Antibody Fv variants against YolD-like protein

The binder, an antibody Fv, covered a surface of YolD-like protein made up of a helix, neighbouring strands and their loops. All structures and binding effects reported here came from computational prediction, and none was measured.

Target sequence: MARNQRLVTDLDFQEAVEKQAAVRVFKDDHMVDSNAVVLRYSEKTVVVQTRVSDLTYYDRETCEFFEMKK

Starting design: VH: QVQLQQSGPRLVRPSQTLSLTCAISGDSVTNSGSSWSWIRQSPSRGLEWLGRTQYRSSWKDDYAVSVKSRITVNPDTSRNQFTLQLNSVTPEDTALYYCARLNPYHIDEEKYRSYWGQGTLVTVSS VL: QSALTQPASVSGSPGQSITISCTGTSSVNIGIYGASWYQQHPDKAPKVLLYENSLRFSGVSSRFSGSKSGNTASLTISGLQAEDQADYHCSSVDGSYKLVFGGGTKLTVL

A model of the two together, with the target as the first chain:
């Protein structure tokens, strides 16, 4: 059973990339995205695929990322 | 300053195993932010990624489909190296072989920066 | 039989601009995974110039620029110089993050 886990560290994001994890993204305590798939990341940025051809770049400092259950 | 130094034989007979070693300085083979790859280059196929190893809680390996049945990439933590083993070689495996640090998961400039060994031309011939 | 298609060769005169294309397939989707560009001079290892389609490494001349449209990445070299004569390779990943290189483009400066 997968649990909801906040992604914080580089290892968290690396694992999310590898398993193609879907996440919920929050900014200012509001959900701004769901079913976003983590593609790649930096110290400052997380890049997600939100639709087949759409990417969104989220600020890693101001956003929170939670792995979605299956 | 990351540097990669290759070693290994330049001539291998058909059906034997090609083994190459890549020594790392300025980084650690166990650095979880680094992925360690082997690439080869030939006139007919250009640059061809063969496989990689990376430490993330455990060793994670990934190999190109074209060589998956014959390849192993092994880390050596005590010597800060990683090796290529390619079994059952044929003349079609003749190529210039490179080791490299390539991090396709990152978009940080320094983590994405590639570092390559000097290259080893390996001839597979009787 | 690379999944990234590049022209085999391009040429230009000093001072001109040239563009090298790199088109992916459904399995190597540049629009999603992005592209990088490598320069390779004779008898030397490739050196990455651009990543994330258009991001230039520190120390790479601003004459090198990149763009992406759909599943096609482009490398543009403006103000062409003799030292730009080299092989140029695009690269991306497939859906399992296996690295893929294009077939390479030989640039000749005439």
């Amino acid at each position: 059973m997968a649990r909801n886990q906040r992604l914080v560290t580089d290892l968290d994001f690396q694992e999310a990339v590898e398993k193609q994890a879907a996440v919920r993204v929050f900014k200012d305590d509001h959900m701004v995205d769901s079913n976003a798939v983590v593609l790649r990341y930096s110290e400052k940025t997380v890049v997600v695929q939100t639709r087949v051809s759409d990417l969104t770049y989220y600020d890693r400092e101001t956003c929170e990322f939670f792995e979605m259950k299956k | 300053q990351v540097q990669l130094q290759q070693s290994g034989p330049r001539l291998v007979r058909p059906s034997q195993t090609l083994s190459l070693t890549c020594a790392i300085s300025g980084d650690s083979v166990t650095n979880s932010g680094s992925s360690w790859s082997w690439i080869r280059q030939s006139p007919s196929r250009g640059l061809e990624w063969l496989g990689r190893t990376q430490y993330r809680s455990s060793w994670k390996d990934d190999y190109a489909v074209s060589v998956k049945s014959r390849i192993t990439v092994n880390p050596d933590t005590s010597r800060n190296q990683f090796t290529l083993q390619l079994n059952s070689v044929t003349p079609e495996d003749t190529a210039l072989y490179y080791c490299a640090r390539l991090n396709p998961y990152h978009i940080d400039e320094e983590k994405y920066r590639s570092y390559w060994g000097q290259g080893t031309l390996v001839t597979v011939s009787s | 039989q690379s999944a990234l298609t590049q022209p085999a060769s391009v040429s230009g005169s000093p001072g001109q601009s040239i563009t090298i294309s790199c088109t992916g397939t459904s399995s190597v989707n540049i629009g999603i995974y992005g592209a990088s560009w490598y320069q390779q001079h004779p008898d030397k290892a490739p050196k990455v110039l651009l990543y994330e389609n258009s991001l230039r490494f520190s120390g790479v001349s601003s004459r090198f620029s990149g763009s992406k449209s759909g599943n096609t990445a482009s490398l543009t070299i403006s103000g062409l110089q003799a030292e730009d004569q080299a092989d140029y390779h695009c690269s991306s990943v497939d859906g399992s993050y296996k690295l893929v290189f294009g077939g390479g483009t030989k640039l000749t400066v005439l």

Numbering is sequential along each chain. Binder residues are marked heavy or light, and unmarked residues belong to the target. Each candidate was built from and compared with the incumbent, the best design so far.

1. With heavy R56I and I107N engineered in, the binder was predicted to be a looser partner. Heavy Arg56 had formed a salt bridge with Glu18 on the helix, while heavy Ile107 in CDR-H3 had rested against Arg40, Tyr41, Ser42 and Thr45. The candidate could not be placed reliably, so lost charge pairing and lost hydrophobic packing were only possible causes.

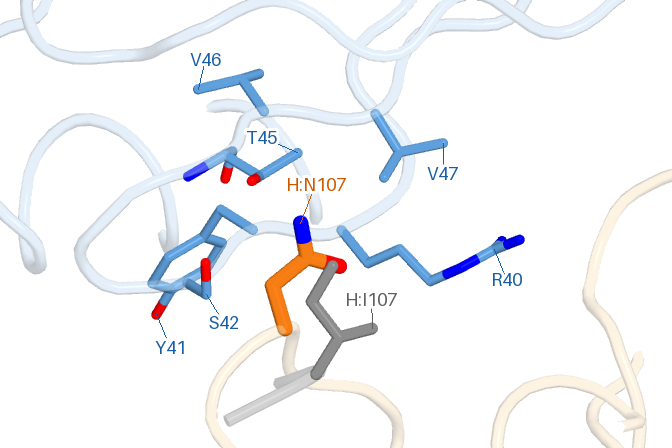
Heavy I107N laid onto the incumbent's pose near Arg40, Tyr41 and Thr45, with the old side chain gray, the new one orange and target residues blue. In every panel, a dashed line is a polar contact in that particular model; a bond that most other predictions lack is treated as absent in the text.

2. Our model estimated that heavy S34Y and Q54W boosted binding, and this candidate became the incumbent. Neither original residue had touched the target steadily. Heavy Trp54 in CDR-H2 now hydrogen-bonded to Glu18 and took over packing against it from heavy Arg56, whereas heavy Tyr34 made no lasting contact. An indole offers both a broad face and a hydrogen-bond donor, which plausibly suited glutamate, although neither replacement was tested alone.

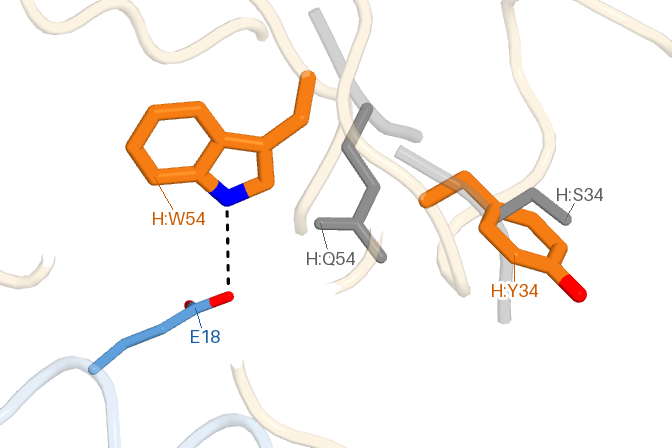
Heavy Q54W and S34Y, shown with Glu18.

3. Heavy Y105D with light Y33A probably left the binder holding the target far less tightly, according to the prediction. Heavy Tyr105 had lain across Gln14, Val17 and Glu18 and bonded backbone to backbone with Tyr41; light Tyr33 had only grazed Leu39 and Arg40. No dependable pose emerged, but aspartate may have been both too small and unfavourably charged beside Glu18.

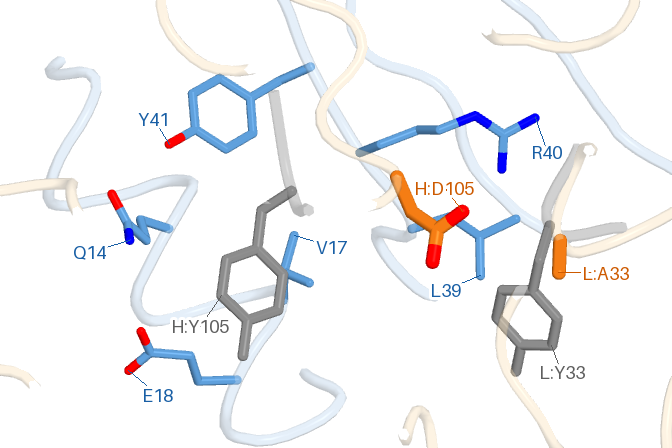
Heavy Y105D and light Y33A laid onto the incumbent's pose, with Gln14, Val17, Glu18, Leu39 and Arg40.

4. Once heavy D108Y was introduced, the target was expected to find the binder a much looser partner. Heavy Asp108 had contacted Ser42 and hydrogen-bonded to the backbone of Glu43, despite that residue's like charge. The new arrangement was uncertain, but the bond may have been worth more than relief from repulsion.

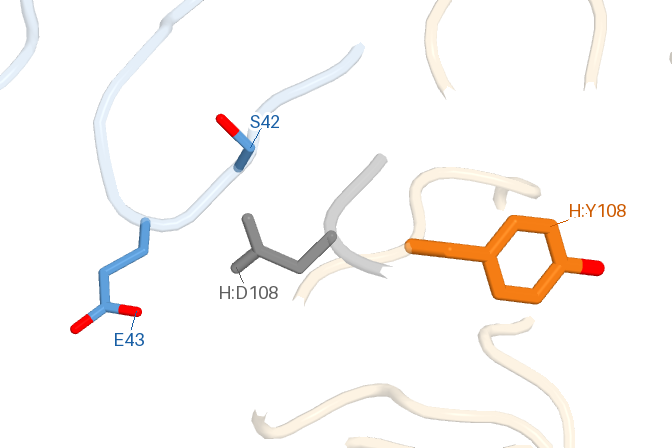
Heavy D108Y beside Ser42 and Glu43.

5. Our model estimated that heavy S32T and W54Y did not appreciably change binding, so the incumbent stayed. The faint contacts of heavy Ser32 with Leu11 and Gln14 disappeared, and heavy Tyr54 merely brushed Glu18, without the tryptophan's hydrogen bond. Heavy Arg56 resumed packing against Glu18, which may have compensated.

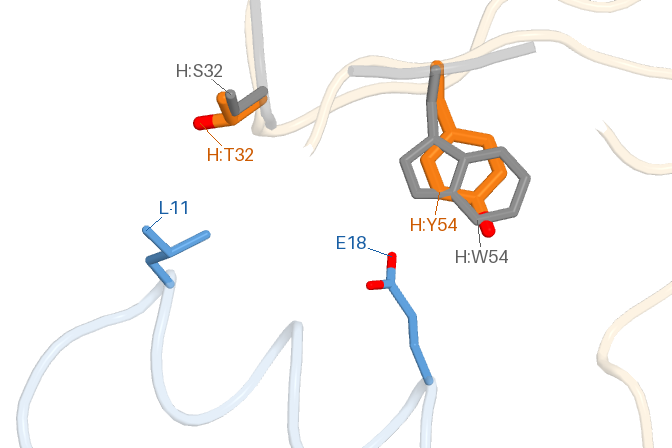
Heavy W54Y and S32T, shown with Leu11 and Glu18.

6. In the prediction, heavy G33R with I107V left the target less tightly bound. Heavy Gly33 had made no steady contact, while heavy Ile107 had covered Arg40, Tyr41 and Ser42. Valine offered less surface and arginine added bulk and charge, but without a trustworthy pose or separate tests, neither could be singled out.

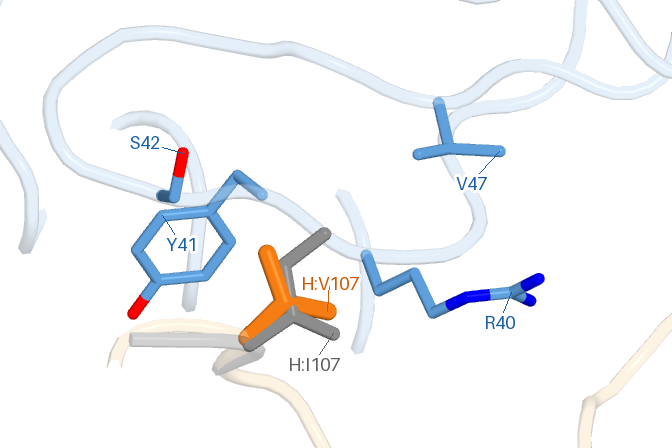
Heavy I107V near Arg40, Tyr41, Ser42 and Val47.

7. With heavy D108V, the binder was computed to be a far looser partner. Its position on the target was unresolved. Valine's side chain cannot accept a hydrogen bond from the Glu43 backbone, and since both valine and tyrosine fared badly, the site appeared to prefer a short polar acceptor.

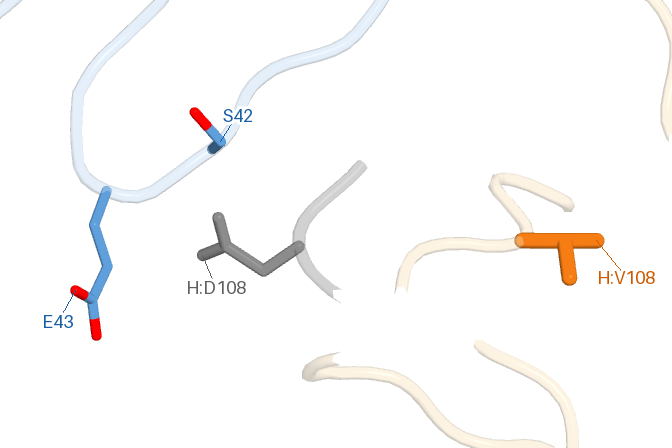
Heavy D108V laid onto the incumbent's pose beside Ser42 and Glu43.

8. Our model estimated that heavy R56K diminished binding. Heavy Arg56 had leaned on Gln14 and paired with Glu18. Lysine preserved the charge yet gave no reliable pose, suggesting that arginine's reach or its flat, hydrogen-bonding guanidinium group also mattered.

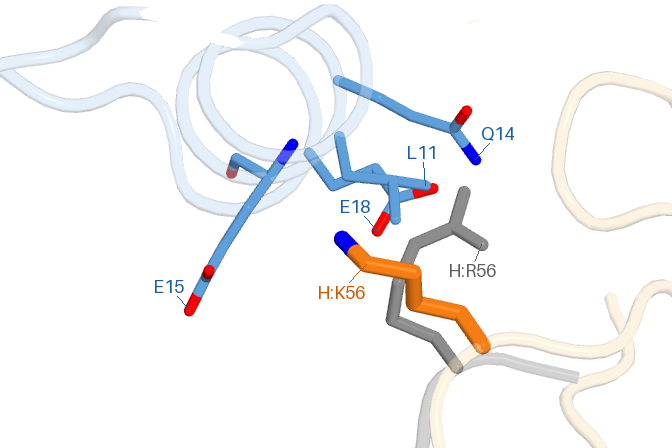
Heavy R56K near Leu11, Gln14, Glu15 and Glu18.

9. Heavy H106S with I107F left the binder gripping far more tightly in the model, and both were carried forward. Heavy Phe107 kept the isoleucine's packing and backbone bond with Tyr41 while extending to Thr45 and Val47, so its ring seemed to cover the strands better. Heavy Ser106 retained the histidine's contacts with Tyr41 but gave up Asp10 and Ser42. Elsewhere, heavy Asn103 and the backbones of heavy Ser32 and heavy Gly33 gained hydrogen bonds to Gln14. The benefit could not be divided between the replacements.

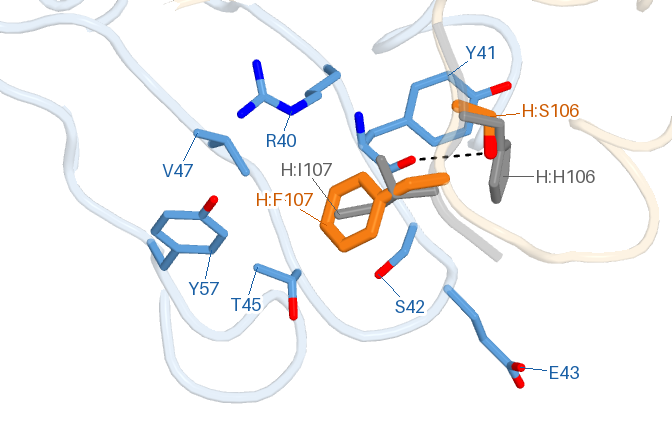
Heavy I107F and H106S near Arg40, Tyr41, Ser42, Thr45 and Val47.

10. When heavy G33L was engineered in, the binder became a tighter predicted partner and the new incumbent. Heavy Leu33 in CDR-H1 kept the glycine's backbone bond to Gln14 and added packing against Leu11. This hydrophobic contact apparently outweighed the loss of the bond between heavy Ser32 and Gln14.

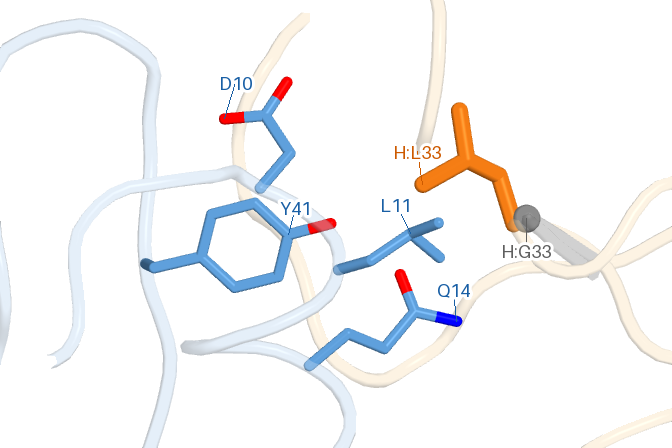
Heavy G33L near Asp10, Leu11, Gln14 and Tyr41.

11. Our model estimated that heavy F107P and light Y33V greatly diminished binding, and it found no convincing pose. Proline lacks both the aromatic ring and the backbone NH of heavy Phe107, so it may have disrupted strand packing and backbone pairing with Tyr41. Light Tyr33 had only skimmed Leu39 and Arg40, but a contribution from its loss could not be excluded.

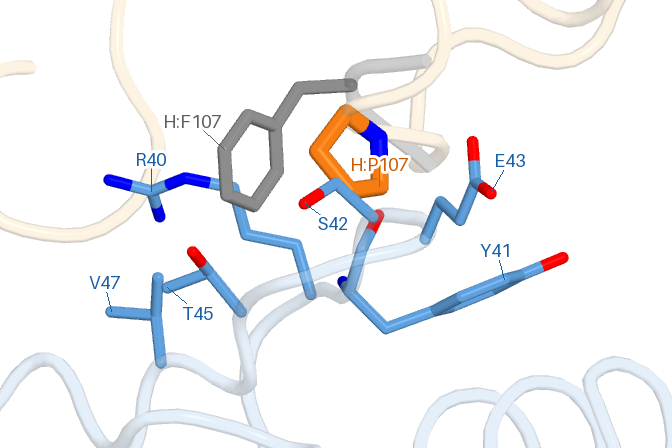
Heavy F107P laid onto the incumbent's pose near Arg40, Tyr41, Thr45 and Val47.

12. Heavy Y34A with D108Y was expected to leave the target bound much less tightly. Heavy Tyr108 still lay against Ser42 and Glu43 but lacked the aspartate's bond to the Glu43 backbone, in line with candidates 4 and 7. Heavy Ala34 lost a marginal contact with Gln14. Heavy Leu33 also lost its Gln14 bond, heavy Trp54 its Glu18 packing and heavy Lys111 its Asp10 packing. New contacts from heavy Arg56 to Gln14 and heavy Tyr112 to Asp10 seemingly did not compensate.

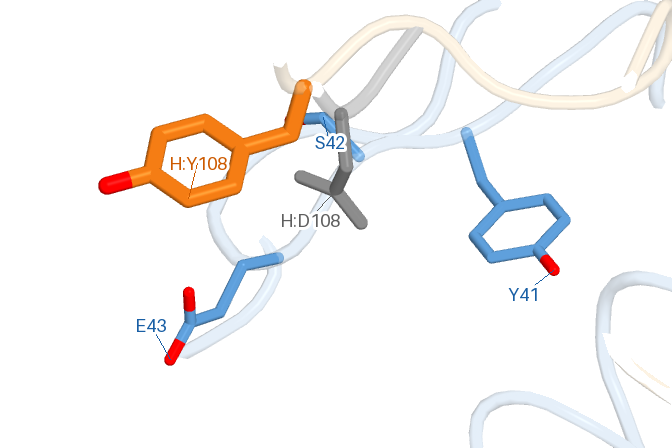
Heavy D108Y beside Tyr41, Ser42 and Glu43.

13. With heavy Y105N and light I32W, the binder was modelled as a far looser partner. Heavy Asn105 kept most of the tyrosine's contacts and bonded to the Gln14 backbone, but no longer reached Glu18, and heavy Leu33 lost its bond to Gln14. Light Trp32 gave up the isoleucine's contact with Leu39 while adding Gln49, Val52 and Asp54. Poorer coverage of the helix or of Leu39 might have been responsible.

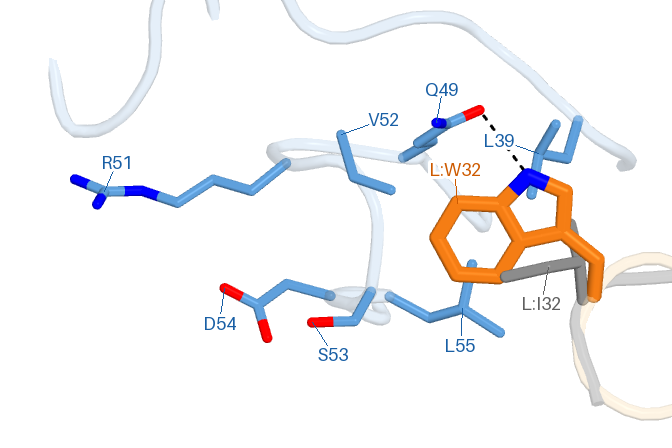
Light I32W near Leu39, Gln49, Val52, Ser53 and Leu55.

14. Our model estimated that light I32L made little difference to binding, and it was not retained. Leucine kept the backbone bond to Arg40 and the contact with Leu55, trading Leu39 and Ser53 for Gln49. This CDR-L1 site seemed to accept either aliphatic shape.

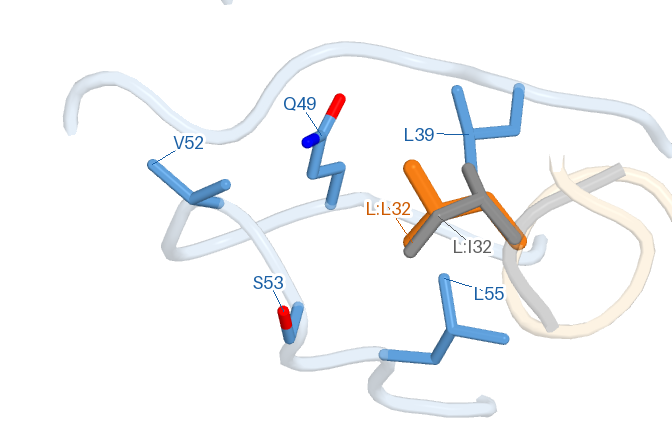
Light I32L near Leu39, Gln49, Ser53 and Leu55.

15. Light G95K left the binder holding about as tightly in the prediction, so the incumbent stood. Both residues bonded to Gln20 through their backbone, and the lysine side chain added no contact, which likely explained the tolerance.

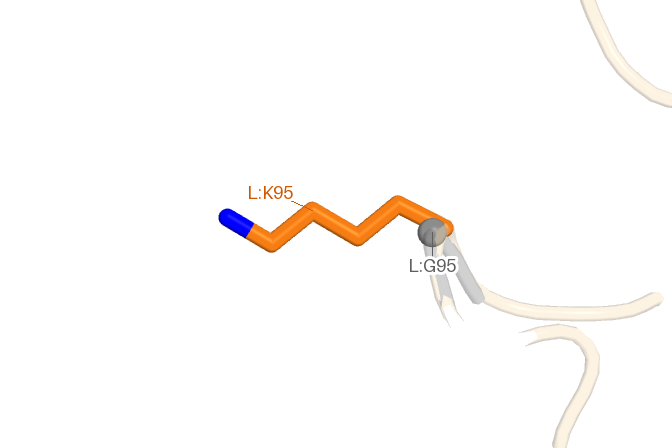
Light G95K, with no target residue close enough to be drawn.

The best design was candidate 10, which carried heavy G33L, S34Y, Q54W, H106S and I107F. It was predicted to bind far better than the start, and its interface was modelled with confidence.

Final design: VH: QVQLQQSGPRLVRPSQTLSLTCAISGDSVTNSLYSWSWIRQSPSRGLEWLGRTWYRSSWKDDYAVSVKSRITVNPDTSRNQFTLQLNSVTPEDTALYYCARLNPYSFDEEKYRSYWGQGTLVTVSS VL: QSALTQPASVSGSPGQSITISCTGTSSVNIGIYGASWYQQHPDKAPKVLLYENSLRFSGVSSRFSGSKSGNTASLTISGLQAEDQADYHCSSVDGSYKLVFGGGTKLTVL

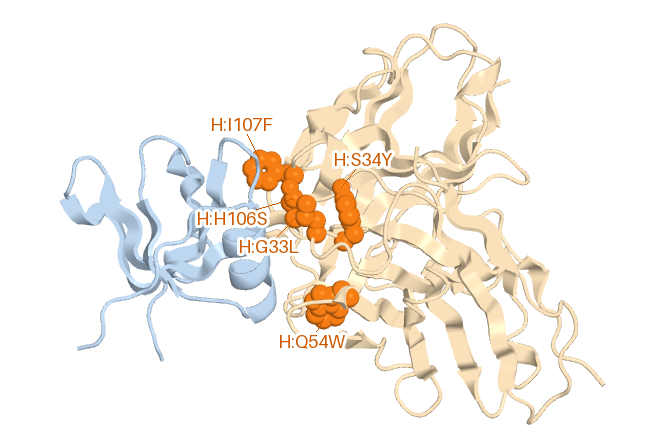
The whole final complex, with the target pale blue, the binder pale orange and side chains that differ from the start as orange spheres.

Overall, the predictions favoured a CDR-H3 paired with the backbone of Tyr41, with aromatic heavy Tyr105 against the helix, aromatic heavy Phe107 over the strands alongside small heavy Ser106, and heavy Asp108 bonded to the Glu43 backbone. Along the helix they favoured hydrophobic heavy Leu33 against Leu11 and heavy Arg56 at Glu18, accompanied by an aromatic residue at heavy 54. Light 32 accepted isoleucine or leucine, and light 95 tolerated lysine. The salt bridges from light Glu52 to Arg40 and heavy Lys111 to Asp10 were present, but those positions were never varied. The predictions disfavoured tyrosine or valine at heavy 108, lysine at heavy 56, and combinations that put smaller residues at heavy 105 or heavy 107.